Antibody Fv designs against a legume COX assembly mitochondrial protein

The target is a COX assembly mitochondrial protein, or possibly one domain of it, from the indigoferoid/millettioid clade of legumes. The site is a mostly helical surface that includes the C-terminal end of the chain shown.

Target sequence: MRREDTCERVEKALRECHQRVPPGPSRNSACRHLNQALAMCLVSLACPEESEAVRTLCSTAGTALKRHQCQQAQLSLSRCLSSHQTIP

Starting heavy-chain and light-chain variable domains: VH: QVQLVQSGAEVKKPGSSVKVSCKASGGFLASYAFSWVRQAPGQGLEWMGGIIPIFGMTNYAQKFQGRVTITADESSAYMELSSLRSEDTAVYYCATYSLFRPRRALEYWGQGTLVTVSS VL: DIQMTQSPSTLSASVGDRVTITCRASQNINNYLAWYQQKPGKAPNLLIYKASSLYTGVPSRFSGSGSGTEFTLTISSLQPDDLATYYCQQSYSGGTFGQGTKVEVK

A model of the two together, with the target as the first chain:
Amino acid sequence: MRREDTCERVEKALRECHQRVPPGPSRNSACRHLNQALAMCLVSLACPEESEAVRTLCSTAGTALKRHQCQQAQLSLSRCLSSHQTIP
Amino acid sequence: QVQLVQSGAEVKKPGSSVKVSCKASGGFLASYAFSWVRQAPGQGLEWMGGIIPIFGMTNYAQKFQGRVTITADESSAYMELSSLRSEDTAVYYCATYSLFRPRRALEYWGQGTLVTVSS
Amino acid sequence: DIQMTQSPSTLSASVGDRVTITCRASQNINNYLAWYQQKPGKAPNLLIYKASSLYTGVPSRFSGSGSGTEFTLTISSLQPDDLATYYCQQSYSGGTFGQGTKVEVK
């Protein structure tokens, strides 16, 4: 999943979805998949190394070692996202 | 590239609350991170907290924890400060950056909102 | 919260001088440090992000350096338009500002 161009296309689609559906719970439901897609895309931009580690280490069913490595990658990603949450 | 327009000046009594709004140009906030920063007369900049709406994440400076609430809807970010005191008299700024190019720095600033707290 | 300490608080310099402002963090913030310029009655403007990256449209006489806990903003040749207050801000955890440095022209 790369990069600014892909995320911009998803943002445009989400903006168009918001223009078609009035504000409220029905918009949240109708546009939810685009909101989730944009959020996942922006995670890759904000925390690229951590996102890549999760992608590679969590991509397959695995041994106890693989699950541990995946869990460590997920914690590292969570810490990175928290630092962006604390960014002004 | 983005313009932030804040709500107008307010005069408040001690003990009350104030809610300042910040509207992004084009009315779409999904790809931005927002901060609220205040500046008392003759004083420096003070970070109050921020929100990343698409991640559903907020964070507050320890000094304001418990008195500040930062929220957003699809077009605007909001900061509410409760239990106002005279030392809360300040200009309140919203500021933002795009998550597409996350410089981790406040690129775009609103014009500021003066909040005066006096009896 | 991470504390940011700027020095000096006030600085007087002549046009053409090299001006240096320092900022010290209470803990390691990697390179997550920004510099802002603020003129009276205006919102701040971003100058430098990630310690050393020059923001679009900022004159090249401004530069930033440092990492970890010590950071420096340098104006290589002070201009009259550079009369302002300068702030550092960490973006490692939260968004704490330094107390500011007012630059006055002699």
């Amino acid at each position: 999943m790369r990069r600014e161009d892909t995320c911009e296309r998803v943002e445009k689609a989400l903006r168009e979805c918001h223009q078609r559906v009035p504000p409220g719970p029905s918009r949240n439901s109708a546009c939810r998949h685009l909101n989730q897609a944009l959020a996942m895309c922006l995670v890759s931009l904000a925390c690229p190394e951590e996102s890549e580690a999760v992608r590679t280490l969590c991509s397959t069913a695995g041994t106890a070692l693989k699950r541990h490595q995946c869990q460590q990658a997920q914690l590292s990603l969570s810490r990175c996202l928290s630092s962006h949450q604390t960014i002004p | 590239q983005v313009q932030l327009v804040q709500s107008g000046a307010e005069v408040k009594k001690p003990g009350s609350s104030v809610k300042v709004s910040c509207k992004a140009s084009g009315g779409f906030l999904a790809s931005y991170a927002f901060s609220w920063v205040r500046q008392a007369p003759g004083q420096g900049l003070e970070w109050m907290g921020g929100i990343i709406p698409i991640f559903g994440m907020t964070n507050y400076a320890q000094k304001f924890q418990g008195r500040v609430t930062i929220t957003a809807d699809e077009s605007s970010a909001y900061m509410e400060l409760s239990s106002l005191r005279s030392e809360d008299t300040a200009v309140y700024y919203c500021a933002t950056y795009s998550l597409f190019r996350p410089r981790r720095a406040l690129e775009y600033w609103g014009q500021g909102t003066l909040v005066t707290v006096s009896s | 919260d991470i504390q940011m300490t700027q020095s000096p608080s006030t600085l007087s310099a002549s046009v053409g001088d090299r001006v240096t402002i320092t900022c010290r963090a209470s803990q390691n913030i990697n390179n997550y440090l920004a510099w802002y310029q603020q003129k009276p009655g205006k919102a701040p403007n971003l100058l430098i992000y990630k310690a050393s990256s020059l923001y679009t449209g900022v004159p090249s006489r401004f530069s930033g350096s440092g990492s970890g806990t010590e950071f420096t903003l340098t104006i290589s040749s002070l201009q009259p338009d550079d009369l302002a207050t300068y702030y550092c801000q960490q973006s490692y955890s939260g968004g704490t500002f330094g107390q500011g440095t007012k630059v006055e022209v002699k």

Numbering is sequential along each chain. All structures and reported effects on binding come from computation rather than experiment. Each design is compared with the parent, the best design so far. The first parent is the starting Fv, which has no reliably modelled binding position.

Heavy-chain F28L+F55G with light-chain Y92H underperforms in silico. The substitutions remove or shrink aromatic rings in CDR-H1, CDR-H2 and CDR-L3. Neither this design nor the parent docks convincingly, so contacts cannot explain the result.

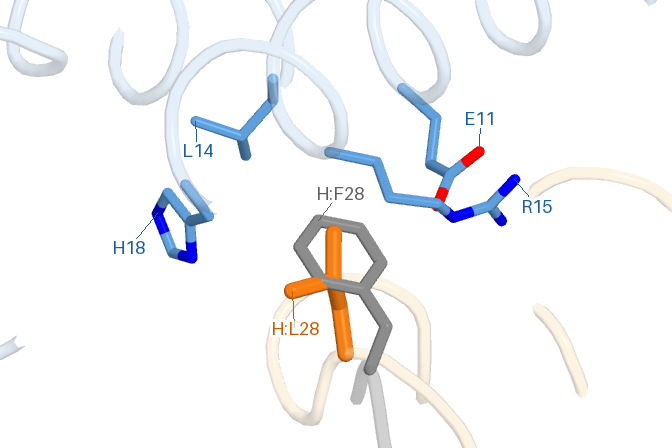
Heavy-chain F28L near target E11, L14, R15 and H18, with the old side chain gray, the new one orange and target residues blue. Here and below, any dashes link polar atoms that lie close in one sampled model; only those that persist from model to model count as bonds in the text.

Heavy-chain F55L leaves predicted affinity about the same. Leucine keeps this CDR-H2 position hydrophobic, and the placement of the Fv stays uncertain.

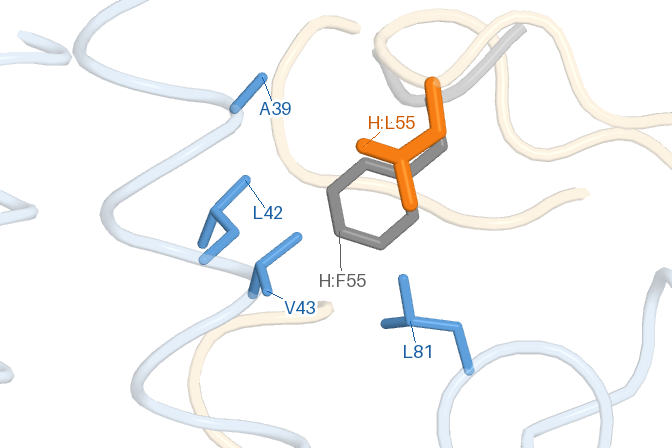
Heavy-chain F55L near target A39, L42, V43 and L81.

Heavy-chain F28E is computed to be unfavorable. It replaces a nonpolar CDR-H1 ring with a negative charge, but without a dependable pose the cost cannot be traced to a contact.

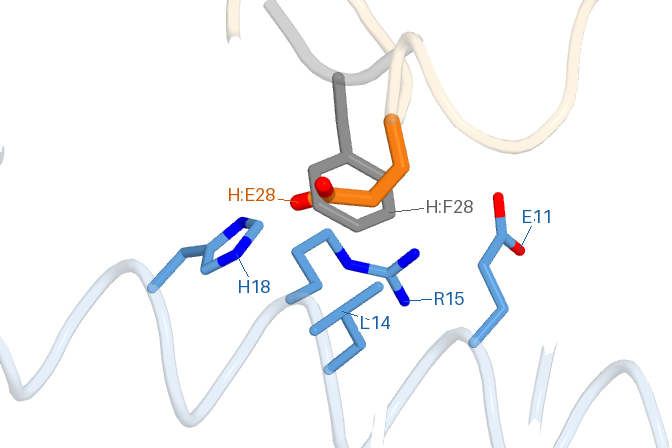
Heavy-chain F28E near target E11, L14, R15 and H18.

With heavy-chain F28L+N59G+L99I, predicted affinity falls. All three heavy-chain CDRs change and the complex remains ill defined, so no single substitution can be blamed.

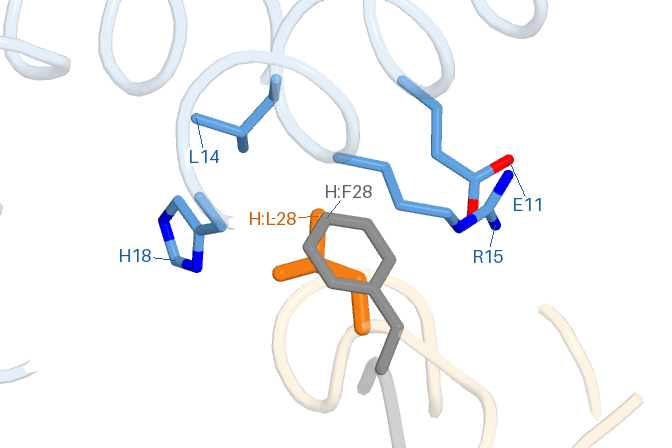
Heavy-chain F28L beside target E11, L14, R15 and H18.

Heavy-chain I52L outperforms in silico and becomes the parent. The Fv now takes a defined position, with this CDR-H2 leucine against target H84 and Q85. Leucine is the same size as isoleucine but branches farther from the backbone, so shape probably accounts for the gain.

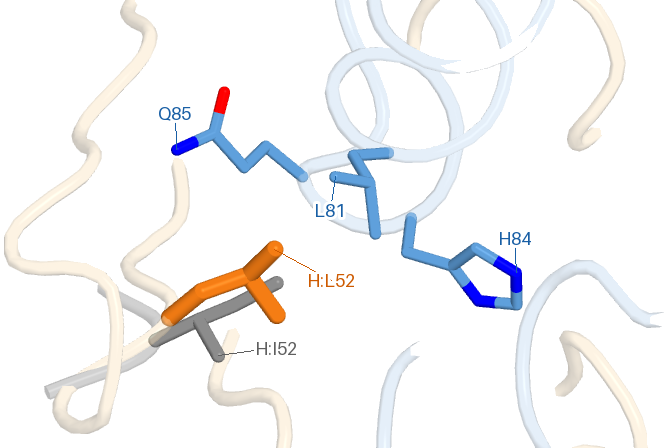
Heavy-chain I52L with target L81, H84 and Q85.

Heavy-chain M57S+N59V with light-chain G95L is computed to be neutral, and the parent stays. In CDR-H2, the methionine lies against target L81, S82 and Q85 and hydrogen-bonds to Q85 through its backbone; serine instead bonds to the target T86 backbone. The valine keeps the asparagine's contact with target Q85. In CDR-L3, leucine trades a backbone bond with target T86 for packing on Q85. The pose shifts, and gains and losses appear to cancel.

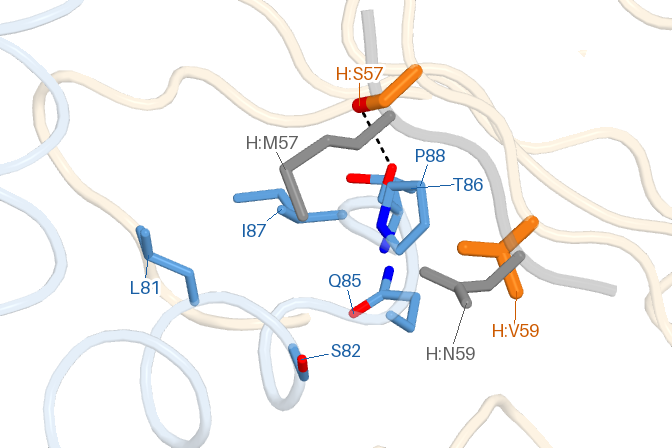
Heavy-chain M57S+N59V with target L81, S82, Q85, T86, I87 and P88.

Heavy-chain Y97N is predicted to bind more weakly. The CDR-H3 tyrosine hydrogen-bonds to both the backbone and side chain of target H84, and with asparagine the pose becomes uncertain again. This parent seems to depend on the longer residue's reach.

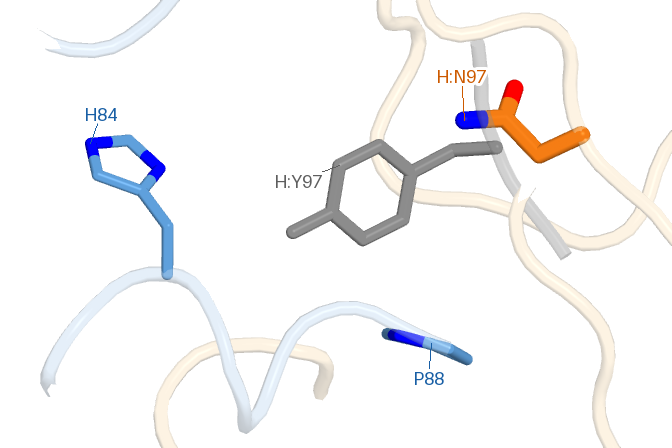
Heavy-chain Y97N with target H84 and P88.

Heavy-chain P102Y makes little difference to predicted affinity and is not kept. The CDR-H3 proline only grazes target L45, A46 and H84, whereas tyrosine packs against the latter two. Heavy-chain R104 gains a hydrogen bond to target H84, but heavy-chain Y97 and M57 each lose one, which may offset the added packing.

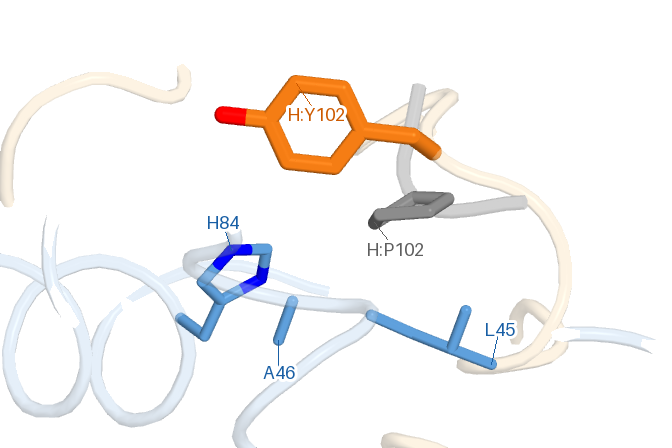
Heavy-chain P102Y with target L45, A46 and H84.

Heavy-chain A30R+Y97N+F100L is predicted to bind more tightly and becomes the parent. In CDR-H1, an alanine that just brushes target L38 and L42 gives way to an arginine long enough to lie against target H18 and hydrogen-bond to N35. In CDR-H3, the asparagine gives up the bonds to target H84 and lightly touches P88. The leucine keeps the phenylalanine's packing on target C7, E8 and L42 but loses E11 and L45, and neighboring heavy-chain R101 gains a salt bridge to target E8. No substitution can be credited alone. Since Y97N is unfavorable by itself, the new polar contacts may compensate for the lost tyrosine.

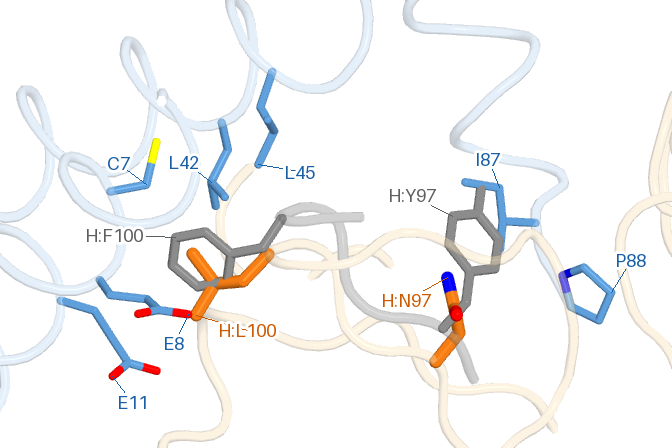
Heavy-chain Y97N+F100L with target C7, E8, E11, L42, L45, I87 and P88.

With heavy-chain E107L, predicted affinity rises sharply, and this design becomes the parent. The CDR-H3 glutamate has no consistent target contact, while leucine packs against target P88, whose nonpolar ring suits a hydrocarbon partner. The pose shifts: heavy-chain S35 now hydrogen-bonds to the backbone of target Q85 and T86, and heavy-chain W47 meets T86. The gain probably reflects better seating of the target's whole C-terminal tail.

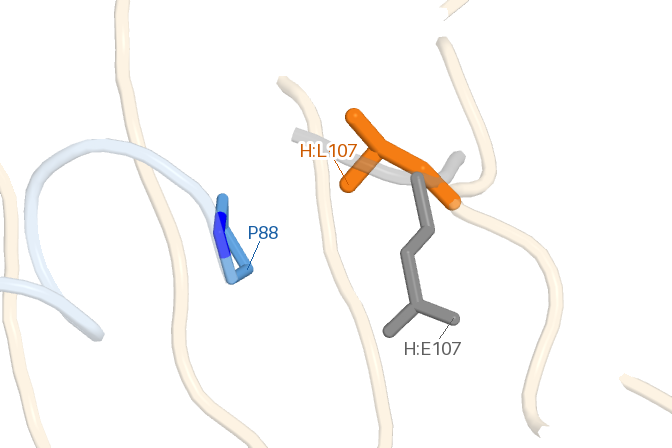
Heavy-chain E107L with target P88, the old binder laid onto the new pose.

Light-chain G95R underperforms in silico. The glycine only skims target T86, whereas arginine bonds to the backbone of target S82 and I87 and packs on P88. However, the pose moves and heavy-chain S35 loses its bonds to target Q85 and T86. The new contacts apparently do not repay that rearrangement.

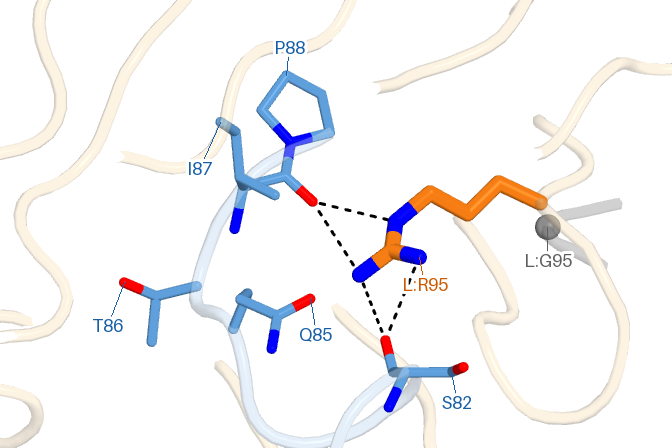
Light-chain G95R with target S82, Q85, T86, I87 and P88.

Heavy-chain R101S is computed to be strongly unfavorable. The arginine forms a salt bridge with target E8, which the short, neutral serine scarcely reaches. The pose shifts and heavy-chain S35 loses contact with target Q85 and P88, suggesting that the charge pair helps position the whole Fv.

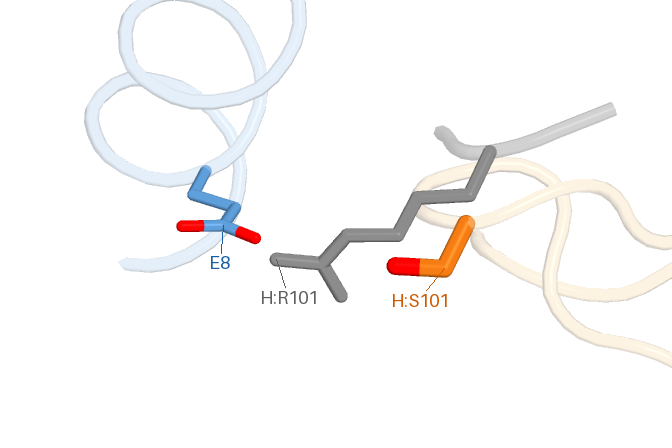
Heavy-chain R101S with target E8.

With heavy-chain N59H, predicted affinity falls steeply. The asparagine sits lightly against target S82 and Q85, while histidine packs on T86. The pose changes, and heavy-chain S35 and W47 lose their hold on target T86. The ring may crowd the tail out of place, a problem not apparent with the smaller valine in an earlier parent.

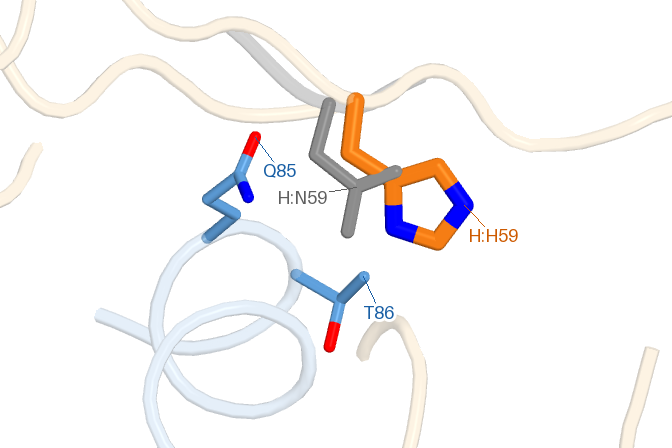
Heavy-chain N59H with target Q85 and T86, the old binder laid onto the new pose.

Heavy-chain L107V is predicted to bind much more weakly. Valine, like the original glutamate, makes no lasting contact where leucine meets target P88. Heavy-chain S35 also loses P88, and light-chain Q89 loses target T86. The position evidently needs length as well as hydrophobicity.

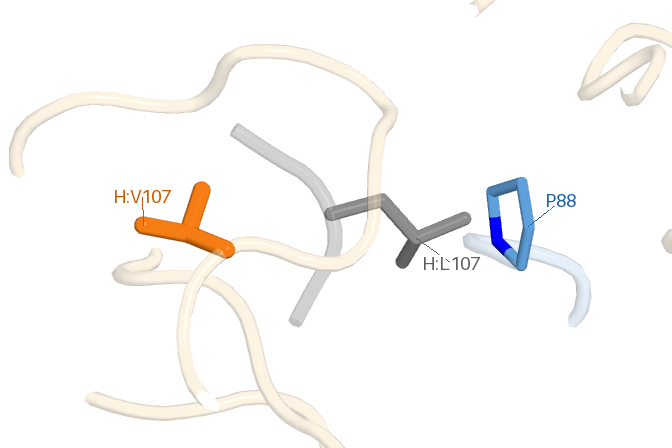
Heavy-chain L107V with target P88.

Heavy-chain T96L underperforms in silico by a wide margin. The threonine at the base of CDR-H3 makes only glancing contact with target P88, and leucine makes no stable contact. Heavy-chain A33 and S35 both lose their packing on that proline, so the extra bulk may distort its pocket.

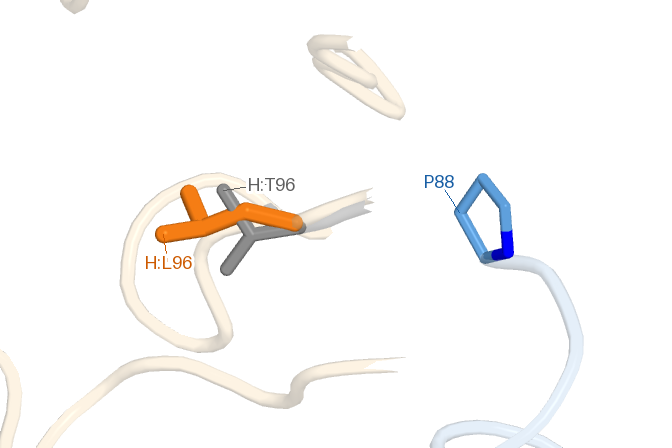
Heavy-chain T96L with target P88.

Light-chain G95S lowers predicted affinity. Serine packs on target T86 more fully than glycine, and light-chain S91 gains a hydrogen bond there, but heavy-chain A33 and S35 lose target P88. Leucine is tolerated here alongside other changes in an earlier parent, yet with the tail seated as it is now, even a small side chain seems to disturb it.

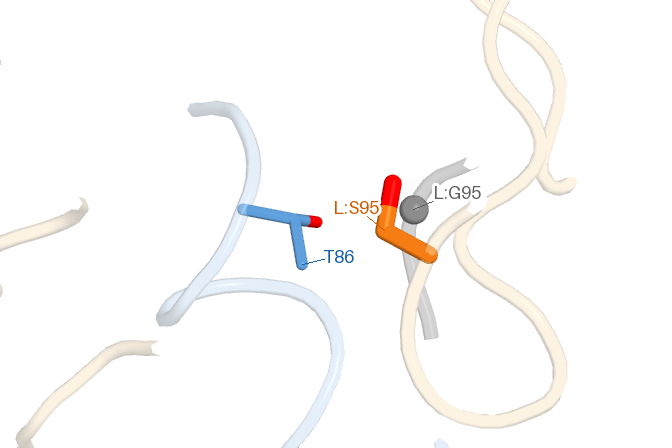
Light-chain G95S with target T86.

Heavy-chain F28I+R101Y with light-chain S91V is computed to be highly unfavorable. Isoleucine covers the same target residues as phenylalanine: E11, L14, R15 and H18. Tyrosine replaces the salt bridge to target E8 with a hydrogen bond and packing. The CDR-L3 valine meets target P88 in place of the serine's S83, T86 and I87. The lost charge is a plausible cause, given R101S, but the effects cannot be separated.

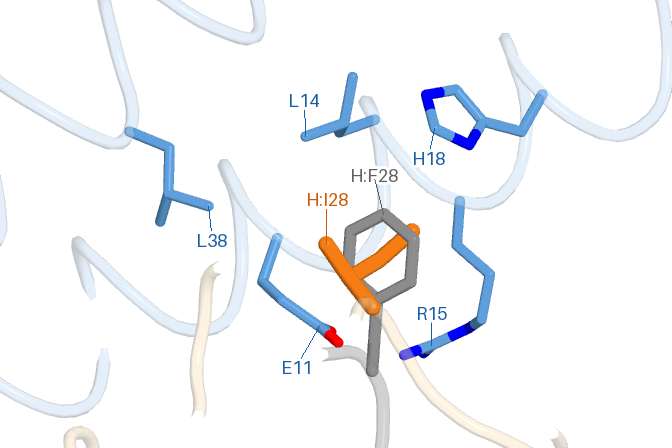
Heavy-chain F28I with target E11, L14, R15, H18 and L38.

Heavy-chain F28Y leaves predicted affinity essentially unchanged and is not kept. Tyrosine retains the packing on target E11 and R15, gives up L14, and hydrogen-bonds to H18 instead of packing on it. Either ring appears to suit this partly polar patch.

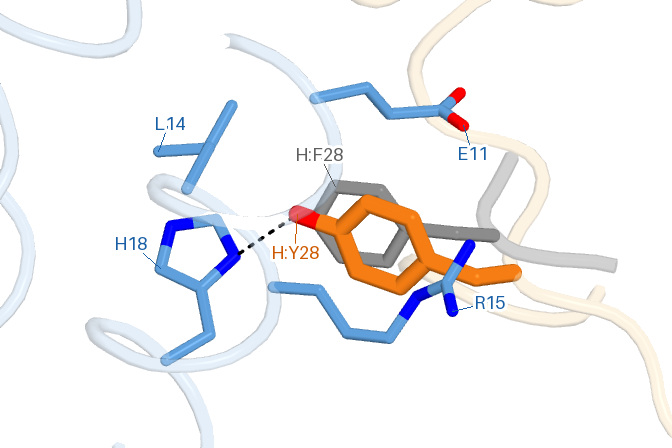
Heavy-chain F28Y with target E11, L14, R15 and H18.

The best design overall carries heavy-chain A30R+I52L+Y97N+F100L+E107L and an unchanged light chain. It far outperforms the starting Fv in silico, and its interface is modelled with confidence.

Final sequences: VH: QVQLVQSGAEVKKPGSSVKVSCKASGGFLRSYAFSWVRQAPGQGLEWMGGILPIFGMTNYAQKFQGRVTITADESSAYMELSSLRSEDTAVYYCATNSLLRPRRALLYWGQGTLVTVSS VL: DIQMTQSPSTLSASVGDRVTITCRASQNINNYLAWYQQKPGKAPNLLIYKASSLYTGVPSRFSGSGSGTEFTLTISSLQPDDLATYYCQQSYSGGTFGQGTKVEVK

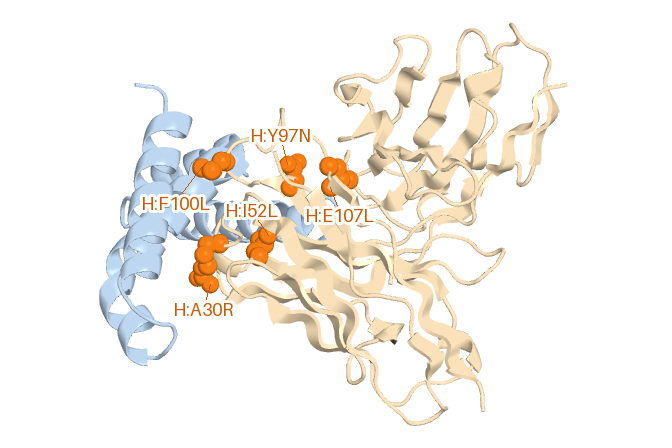
The final complex, with the target pale blue, the binder pale orange and side chains that differ from the start as orange spheres.

The predictions favor a binder that cradles the target's C-terminal tail while gripping the nearby helices. At the tail, they favor leucine at heavy-chain 107 against target P88, and leucine at heavy-chain 52 against target L81, H84 and Q85. Small polar heavy-chain S35 and N97 hydrogen-bond to the tail's backbone, while light-chain Q89, S91 and G94 meet target T86.

On the helices, the predictions favor a positive charge at heavy-chain 101 for target E8, and an aromatic ring at heavy-chain 28 over target E11 and R15. Hydrophobic heavy-chain I54, F55, L99 and L100 cover the nonpolar patch around target L42. Heavy-chain R30 bonds to target N35 and heavy-chain E74 pairs with target R27, though neither is tested alone.

The predictions disfavor removing the charge at heavy-chain 101, shortening heavy-chain L107, and adding bulk at heavy-chain 59, heavy-chain 96 or light-chain 95 once the tail is seated. A new local contact there tends to cost more than it gains if it breaks the existing hold on target Q85, T86 or P88.